Biochemist: The target is a TonB C-terminal domain-containing protein from Flavobacterium, possibly just one domain of it: MKKLTILILICFAQTICAQTSKTTTTKPAINKESQNVDKNKVYNIDAVNVKPEFEGGLKKFQKFISNNTRYPDEELQVKGTVEVNYIVEKDGTLSNINVTKDIGYDTGAEAIRVLKKSPKWIPGTHNHRLVRVLYYLSIPIPPNNPN

The starting design is a 94-residue minibinder: DDDENVTMMDPEKGVLVNLGMDKNFIILNIVKDGKLEEYEIDISNFSDEEKKEYYLFLKFYFIDKYEFPKFKMSKKDKKAYKKLKERYGGFVSQ

Folding the sequences together gives this model.
Amino acid sequence: MKKLTILILICFAQTICAQTSKTTTTKPAINKESQNVDKNKVYNIDAVNVKPEFEGGLKKFQKFISNNTRYPDEELQVKGTVEVNYIVEKDGTLSNINVTKDIGYDTGAEAIRVLKKSPKWIPGTHNHRLVRVLYYLSIPIPPNNPN
Amino acid sequence: DDDENVTMMDPEKGVLVNLGMDKNFIILNIVKDGKLEEYEIDISNFSDEEKKEYYLFLKFYFIDKYEFPKFKMSKKDKKAYKKLKERYGGFVSQ
């Protein structure tokens, strides 16, 4: 019994071209699975074949952070790093944002607020499948990268 | 390395297509409306040239279908796509 239908993209048996090569034009066999994007194992970032990334790369992400962060008053001379981790989901959304190192002055809460505003990321893959990946971020206060 | 992989995304439409190729499989991942559909396409009977052609056909097919903002076909790409569609278009039907 098969009943798995790939109606979206591929639904048709193909005519074989008359070829003398080892090659054929027969429609390939297809297996389909569906799932909610937020299910399943969370991979360590070092365990995936393709790491998730902010679209445009690290420099663009740093600019997003600096442009959206409300920093403490300079008179307070707050210096350090706020460390966070979060899950990059299979749809590129960020979830489970945890502050693992806070330096006070609401900088931890601010990091969460800013990351909740993130545009969608490019998700990671493992064995050509989209996976949920735990990502680690260190945010310098004040920001290091003005360009 | 040995693998082909491309991710095409339109955050405003909420659609993502990831297309990868291993030795004998093309893996197609489509994310839409919080759902992931994974397709494993067995191309083991294709020649090496046909594997590359079919992968490229699928890439152009999805660029054409979803009009991803960061993926545009040049005039040369459109000409190649027309040719690939003639050969492989019957494998996908709309």
């Amino acid at each position: 019994m098969k009943k798995l239908t790939i109606l979206i993209l591929i639904c048709f048996a193909q005519t074989i071209c008359a070829q003398t090569s080892k090659t054929t034009t027969t429609k390939p066999a297809i297996n389909k699975e569906s799932q909610n994007v937020d299910k399943n194992k969370v991979y360590n970032i070092d365990a995936v074949n393709v790491k998730p990334e902010f679209e445009g790369g690290l420099k663009k992400f740093q600019k997003f952070i600096s442009n959206n962060t409300r920093y403490p008053d300079e008179e307070l001379q707050v210096k350090g790093t706020v460390e966070v981790n979060y899950i990059v989901e299979k749809d590129g959304t960020l979830s489970n944002i945890n502050v693992t190192k806070d330096i006070g002055y609401d900088t931890g809460a601010e990091a969460i607020r800013v990351l909740k505003k993130s545009p969608k990321w490019i998700p990671g893959t493992h064995n050509h499948r989209l996976v949920r990946v735990l990502y680690y971020l260190s945010i310098p206060i004040p920001p290091n990268n003005p360009n | 390395d040995d693998d082909e992989n491309v991710t095409m995304m339109d955050p405003e439409k909420g659609v993502l297509v990831n297309l990868g190729m291993d030795k004998n499989f093309i893996i197609l991942n489509i994310v839409k409306d919080g759902k992931l559909e994974e397709y494993e396409i067995d191309i083991s009977n294709f020649s090496d040239e046909e594997k590359k052609e079919y992968y490229l056909f699928l890439k152009f097919y999805f660029i054409d279908k979803y009009e991803f903002p960061k993926f545009k076909m040049s005039k040369k790409d459109k000409k190649a796509y027309k040719k690939l569609k003639e050969r492989y278009g019957g494998f996908v039907s709309q």

Where do the two meet?

Structural biologist: Every structure here is modelled, and every effect comes from comparing predicted interfaces, with nothing measured. The binder's fourth strand pairs with the target backbone at A29, N31 and E33. Its other strands face target K90, D91 and the loop from W121 to L130, while binder F46, Y54 and F91 gather around target P28.

Biochemist: The starting binder is our reference until something improves on it. What does M9Y do in the first round?

Structural biologist: Predicted binding is unchanged. This first-strand methionine rests against target W121, whereas tyrosine meets target E55 and I122. The binder shifts, gaining some contacts and shedding others, which may amount to an even trade. M9 stays.

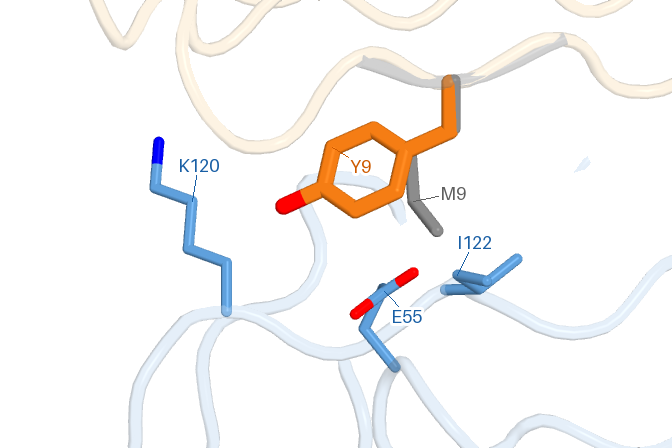
M9Y near target E55, K120 and I122, with the old binder laid onto the new pose, the old side chain gray, the new one orange and target residues blue. Throughout, dashed lines are the polar contacts of just the one model drawn; the description keeps to bonds found in a majority of the models.

Biochemist: What about E50N, in the first helix?

Structural biologist: The calculation has no preference. Glutamate only grazes target T23, T24 and T25, and asparagine makes no lasting contact, so there is probably little to lose.

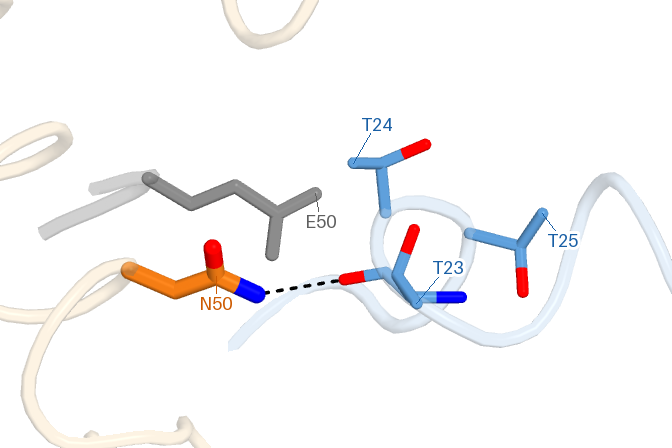
E50N beside target T23, T24 and T25.

Biochemist: How does T7I+E40D fare?

Structural biologist: It is predicted to stabilize the complex greatly, and becomes the reference. On the first strand, isoleucine keeps threonine's contact with target I122 and also reaches T125. On the fourth, aspartate preserves the backbone hydrogen bond to target N31 and the salt bridge to R129, although it sits near the like charge of target E33.

The binder also resettles, with its N18 hydrogen bonding to the backbone of target H128 and its N29 to that of L130. A more hydrophobic side chain and a shorter acid may together seat the sheet better against this loop, but neither mutation can be credited separately.

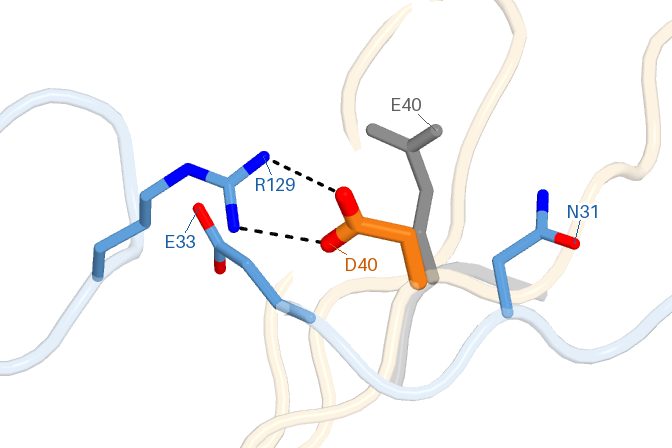
E40D with target N31, E33 and R129.

Biochemist: With both carried forward, what does E50S do?

Structural biologist: It leaves predicted binding about where it was. Serine hydrogen bonds to target T25, which glutamate merely brushed. An exposed hydrogen bond competes with water, perhaps explaining why this one adds so little.

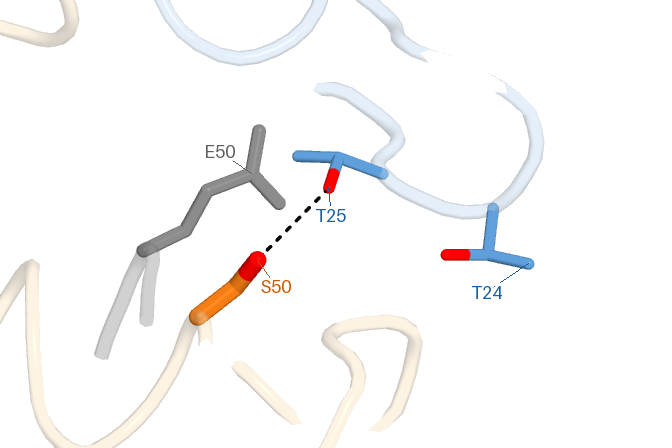
E50S beside target T24 and T25.

Biochemist: And E4A, in the binder's opening loop?

Structural biologist: The calculation is indifferent. Both residues only skim target H128, suggesting that the acid contributes little to the interface.

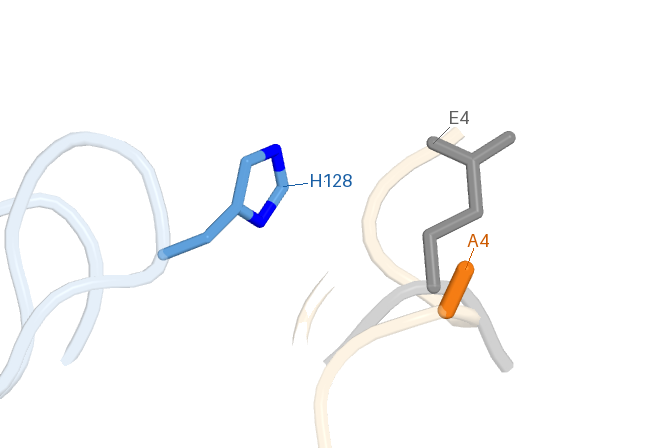
E4A near target H128.

Biochemist: What happens with F46L, in the loop after the fourth strand?

Structural biologist: Predicted binding holds steady. Phenylalanine lies against target T25 and P28, while the smaller leucine hardly reaches P28. Binder I43 now leans on that proline and may compensate. The reference keeps F46.

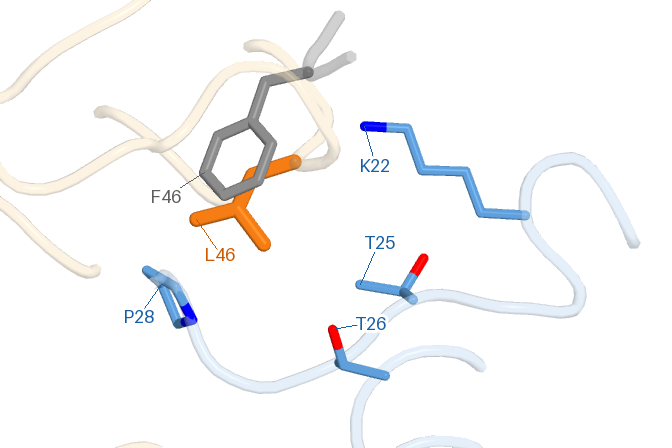
F46L with target K22, T25, T26 and P28.

Biochemist: How about N29F+D42L?

Structural biologist: The pair is strongly disfavored by the calculation. On the third strand, phenylalanine contacts target R129 and L130 but cannot make asparagine's hydrogen bond to the L130 backbone. Binder L42 retains the backbone pairing with target A29 and adds packing there, and the binder shifts. The missing hydrogen bond is a plausible cause, though this round cannot separate the mutations. Neither is kept.

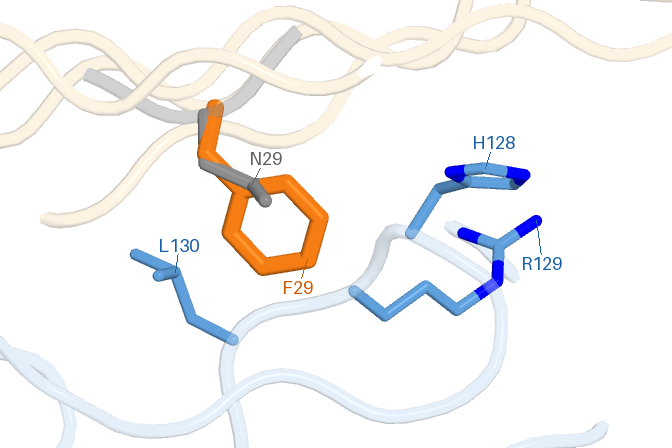
N29F against target H128, R129 and L130.

Biochemist: What does E37D do on the fourth strand?

Structural biologist: There is no appreciable change in predicted binding. The shorter acid gives up the salt bridge to target K32 and finds no regular partner, so that bridge appears dispensable.

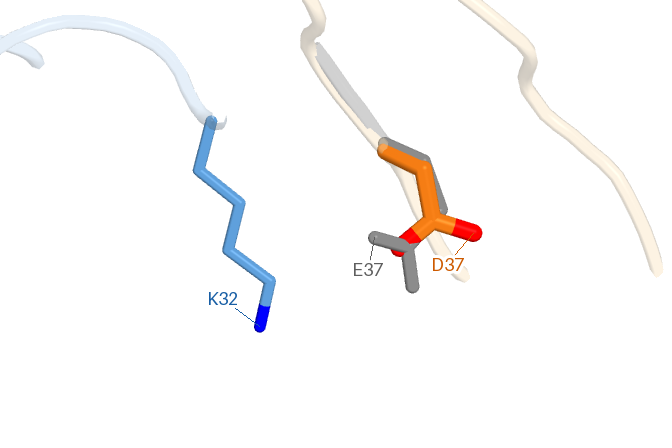
E37D near target K32.

Biochemist: And N29I?

Structural biologist: Predicted binding is reduced, so N29 stays. Like phenylalanine, isoleucine sits against target R129 and L130 without the hydrogen bond to the L130 backbone. This time the mutation stands alone, strengthening the inference that the position needs a polar group and that hydrophobic contact is a poor substitute.

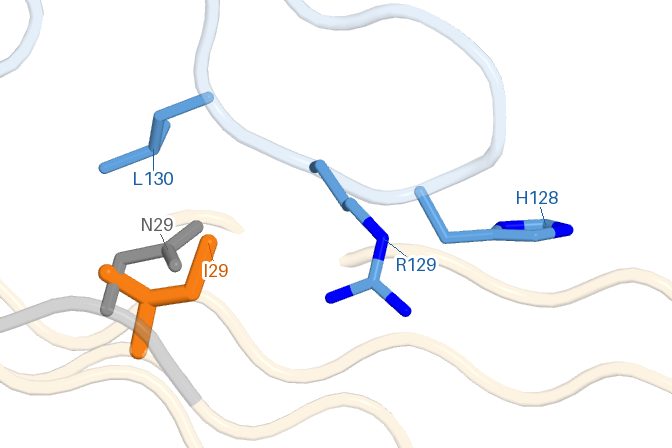
N29I against target H128, R129 and L130.

Biochemist: What comes of P11V, in the loop after the first strand?

Structural biologist: It is neither favored nor disfavored by the calculation. Proline lightly touches target E55, and valine does the same with E55 and K120. The pose moves, giving binder D40 a hydrogen bond to target S34 while binder F46 leaves target T25, with no evident net benefit.

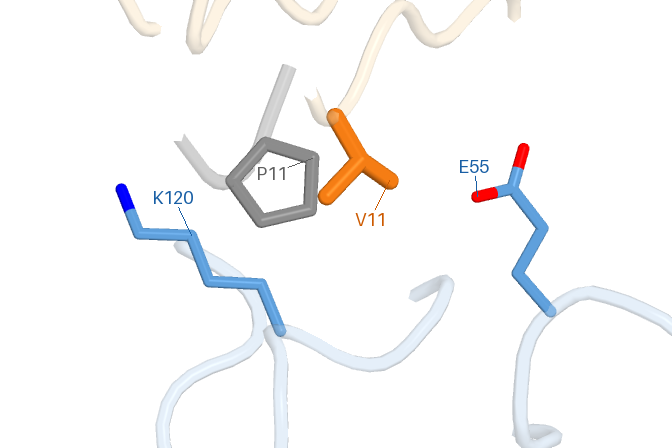
P11V near target E55 and K120.

Biochemist: How does Y39N compare with the reference?

Structural biologist: The two are about level in predicted binding. This fourth-strand tyrosine spans target I30 and K32, whereas asparagine contacts only I30. Binder I41 also loses its contact with target I30. The contacts do not explain why these losses are tolerated.

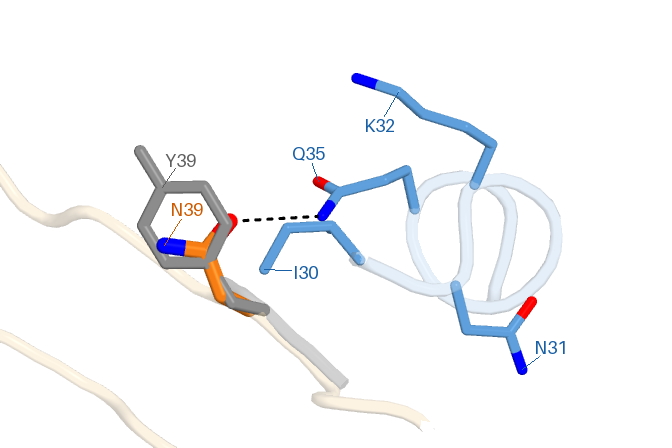
Y39N with target I30, N31, K32 and Q35.

Biochemist: What about I41V+F91Y?

Structural biologist: Again, predicted binding is unchanged. Isoleucine on the fourth strand fits against target P28 and I30, but valine just grazes A29. In the second helix, phenylalanine covers target T26, K27 and P28, while tyrosine has no consistent contact. This patch may matter less than its packing suggests. The reference remains T7I+E40D.

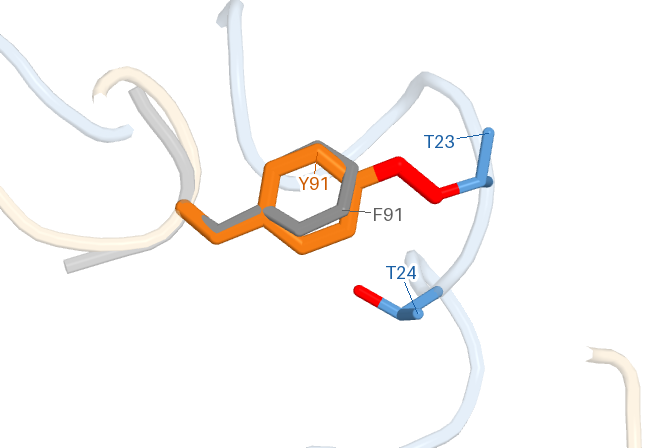
F91Y near target T23 and T24, with the old binder laid onto the new pose.

Biochemist: And R87K, also in the second helix?

Structural biologist: The calculation treats it as neutral. The positive charge is conserved, and neither side chain engages the target persistently.

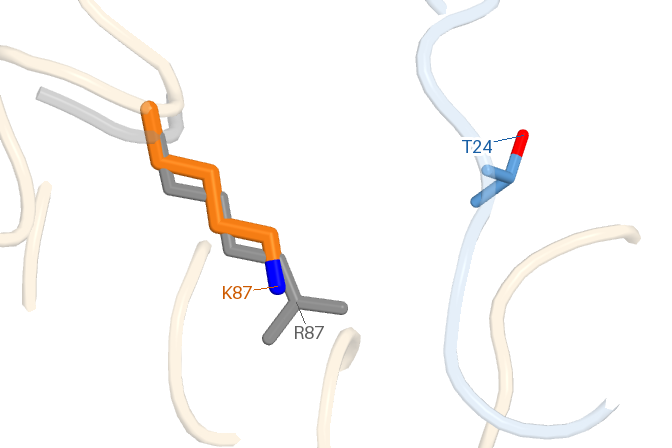
R87K shown with target T24.

Biochemist: What is the result for G14Y+I43M?

Structural biologist: That combination is predicted to destabilize the complex and is dropped. Both positions go from glancing contact to packing, the second-strand tyrosine against target K120 and the loop methionine against target P28. Meanwhile, binder M9 loses its contact with target K120. Replacing glycine might strain the backbone, but the contacts give no clear cause, and either mutation could be responsible.

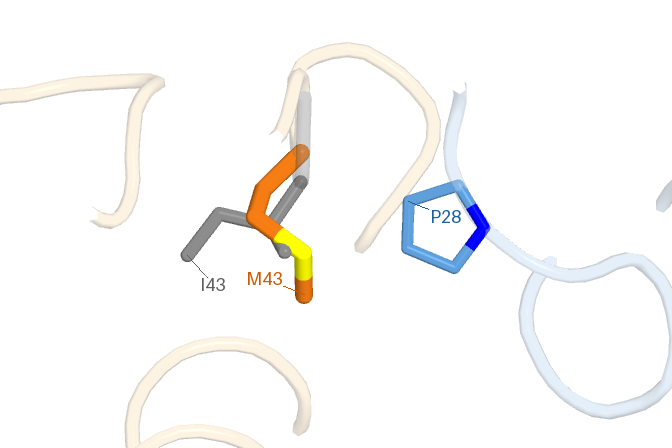
I43M beside target P28.

Biochemist: What does N29D do?

Structural biologist: Predicted binding is improved, and this becomes the reference. Aspartate retains asparagine's packing against target L130 and the hydrogen bond to its backbone, and adds a salt bridge to target R129. Binder N5 also gains hydrogen bonds to target H128, though some packing is lost elsewhere, including binder I7 against target T125.

One reading fits every residue seen at position 29: phenylalanine and isoleucine forfeit the hydrogen bond, asparagine supplies it, and aspartate supplies it along with a complementary charge.

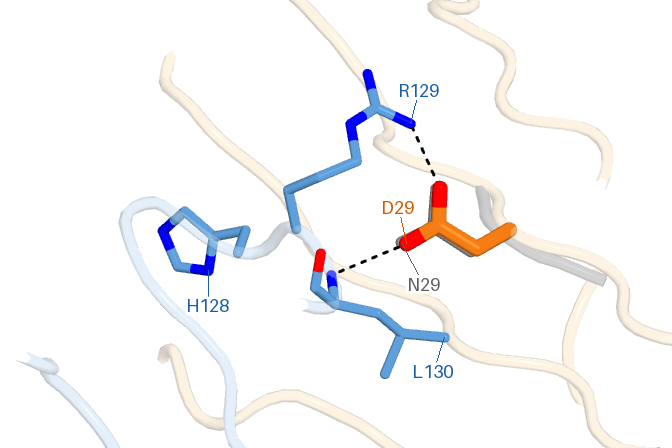
N29D against target H128, R129 and L130.

Biochemist: With D29 in place, how does L16Y fare?

Structural biologist: Predicted binding is sharply reduced, so L16 stays. This second-strand leucine rests on target P123. Tyrosine instead meets target D91 and K120, hydrogen bonding to the D91 backbone, and binder M9 loses its contact with target W121. The larger, more polar ring probably disrupts hydrophobic packing that the new bond cannot replace.

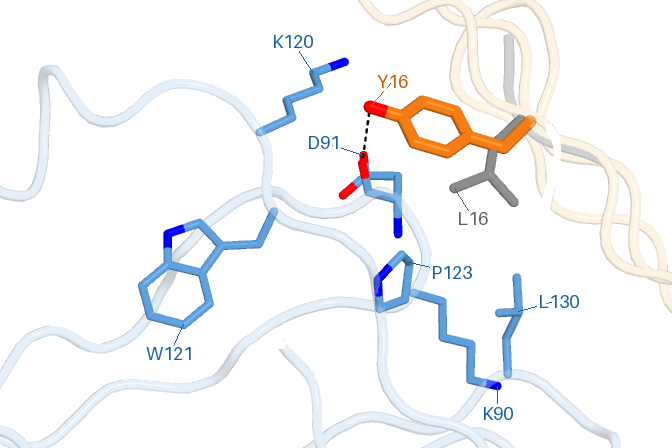
L16Y among target K90, D91, K120, W121, P123 and L130.

Biochemist: How about I27Y+E37P?

Structural biologist: The pair makes little difference to predicted binding and is not carried forward. On the third strand, tyrosine lies against target H128 and R129 just as isoleucine does, suggesting room for either. Proline removes only a faint contact with target K32.

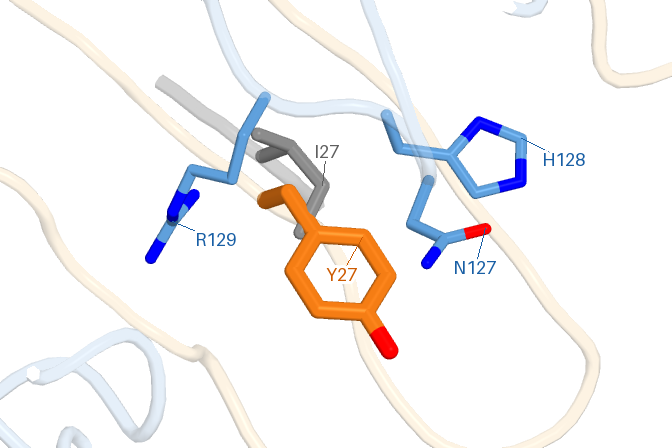
I27Y with target N127, H128 and R129.

Biochemist: And N5E, in the opening loop?

Structural biologist: The calculation finds it about equal to the reference. Asparagine hydrogen bonds to both the backbone and the side chain of target H128. Glutamate gives up the backbone bond but bonds to target T125 and H128, apparently a comparable arrangement. N5 stays.

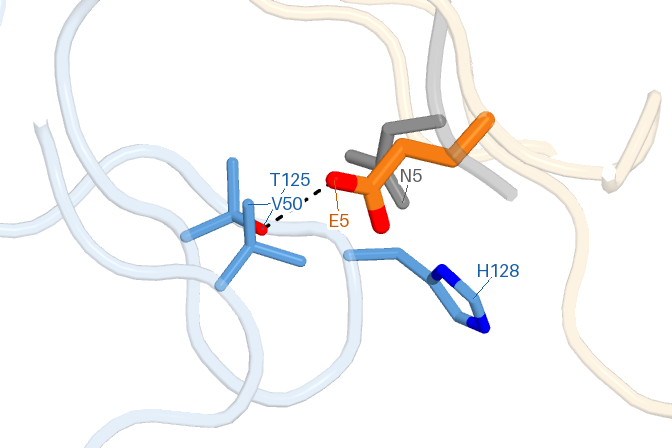
N5E with target V50, T125 and H128.

Biochemist: Which design is best overall?

Structural biologist: The one carrying T7I+N29D+E40D, whose predicted binding is greatly improved over the start and whose interface is modelled with confidence: DDDENVIMMDPEKGVLVNLGMDKNFIILDIVKDGKLEEYDIDISNFSDEEKKEYYLFLKFYFIDKYEFPKFKMSKKDKKAYKKLKERYGGFVSQ

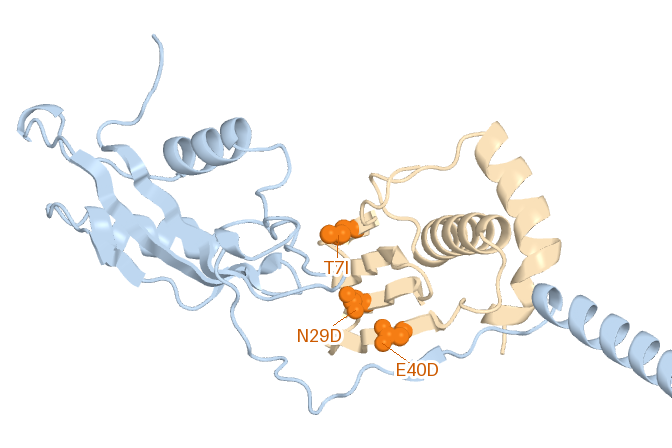
The whole final complex, with the target pale blue, the binder pale orange and the side chains of T7I+N29D+E40D as orange spheres.

Biochemist: So what does this target want from a binder?

Structural biologist: The predictions favor a sheet that pairs with the target backbone through binder positions 38, 40 and 42 and fits closely against the target loop from W121 to L130. They favor a short acid at binder position 29, where it can reach both target R129 and the L130 backbone. Aspartate at 40, also bridging to target R129, and isoleucine at 7, against target I122, are favored as a pair. Leucine suits position 16, against target P123.

They argue against hydrophobic residues at 29, tyrosine at 16 and the combination G14Y+I43M. They are largely indifferent to the mutations tried at binder positions 4, 37, 50 and 87, and tolerate lighter packing around target P28 and I30. Extra contacts alone do not reliably improve predicted binding, so the priority they suggest is to preserve the hydrogen bonds and packing along the target loop while matching the charge of its R129.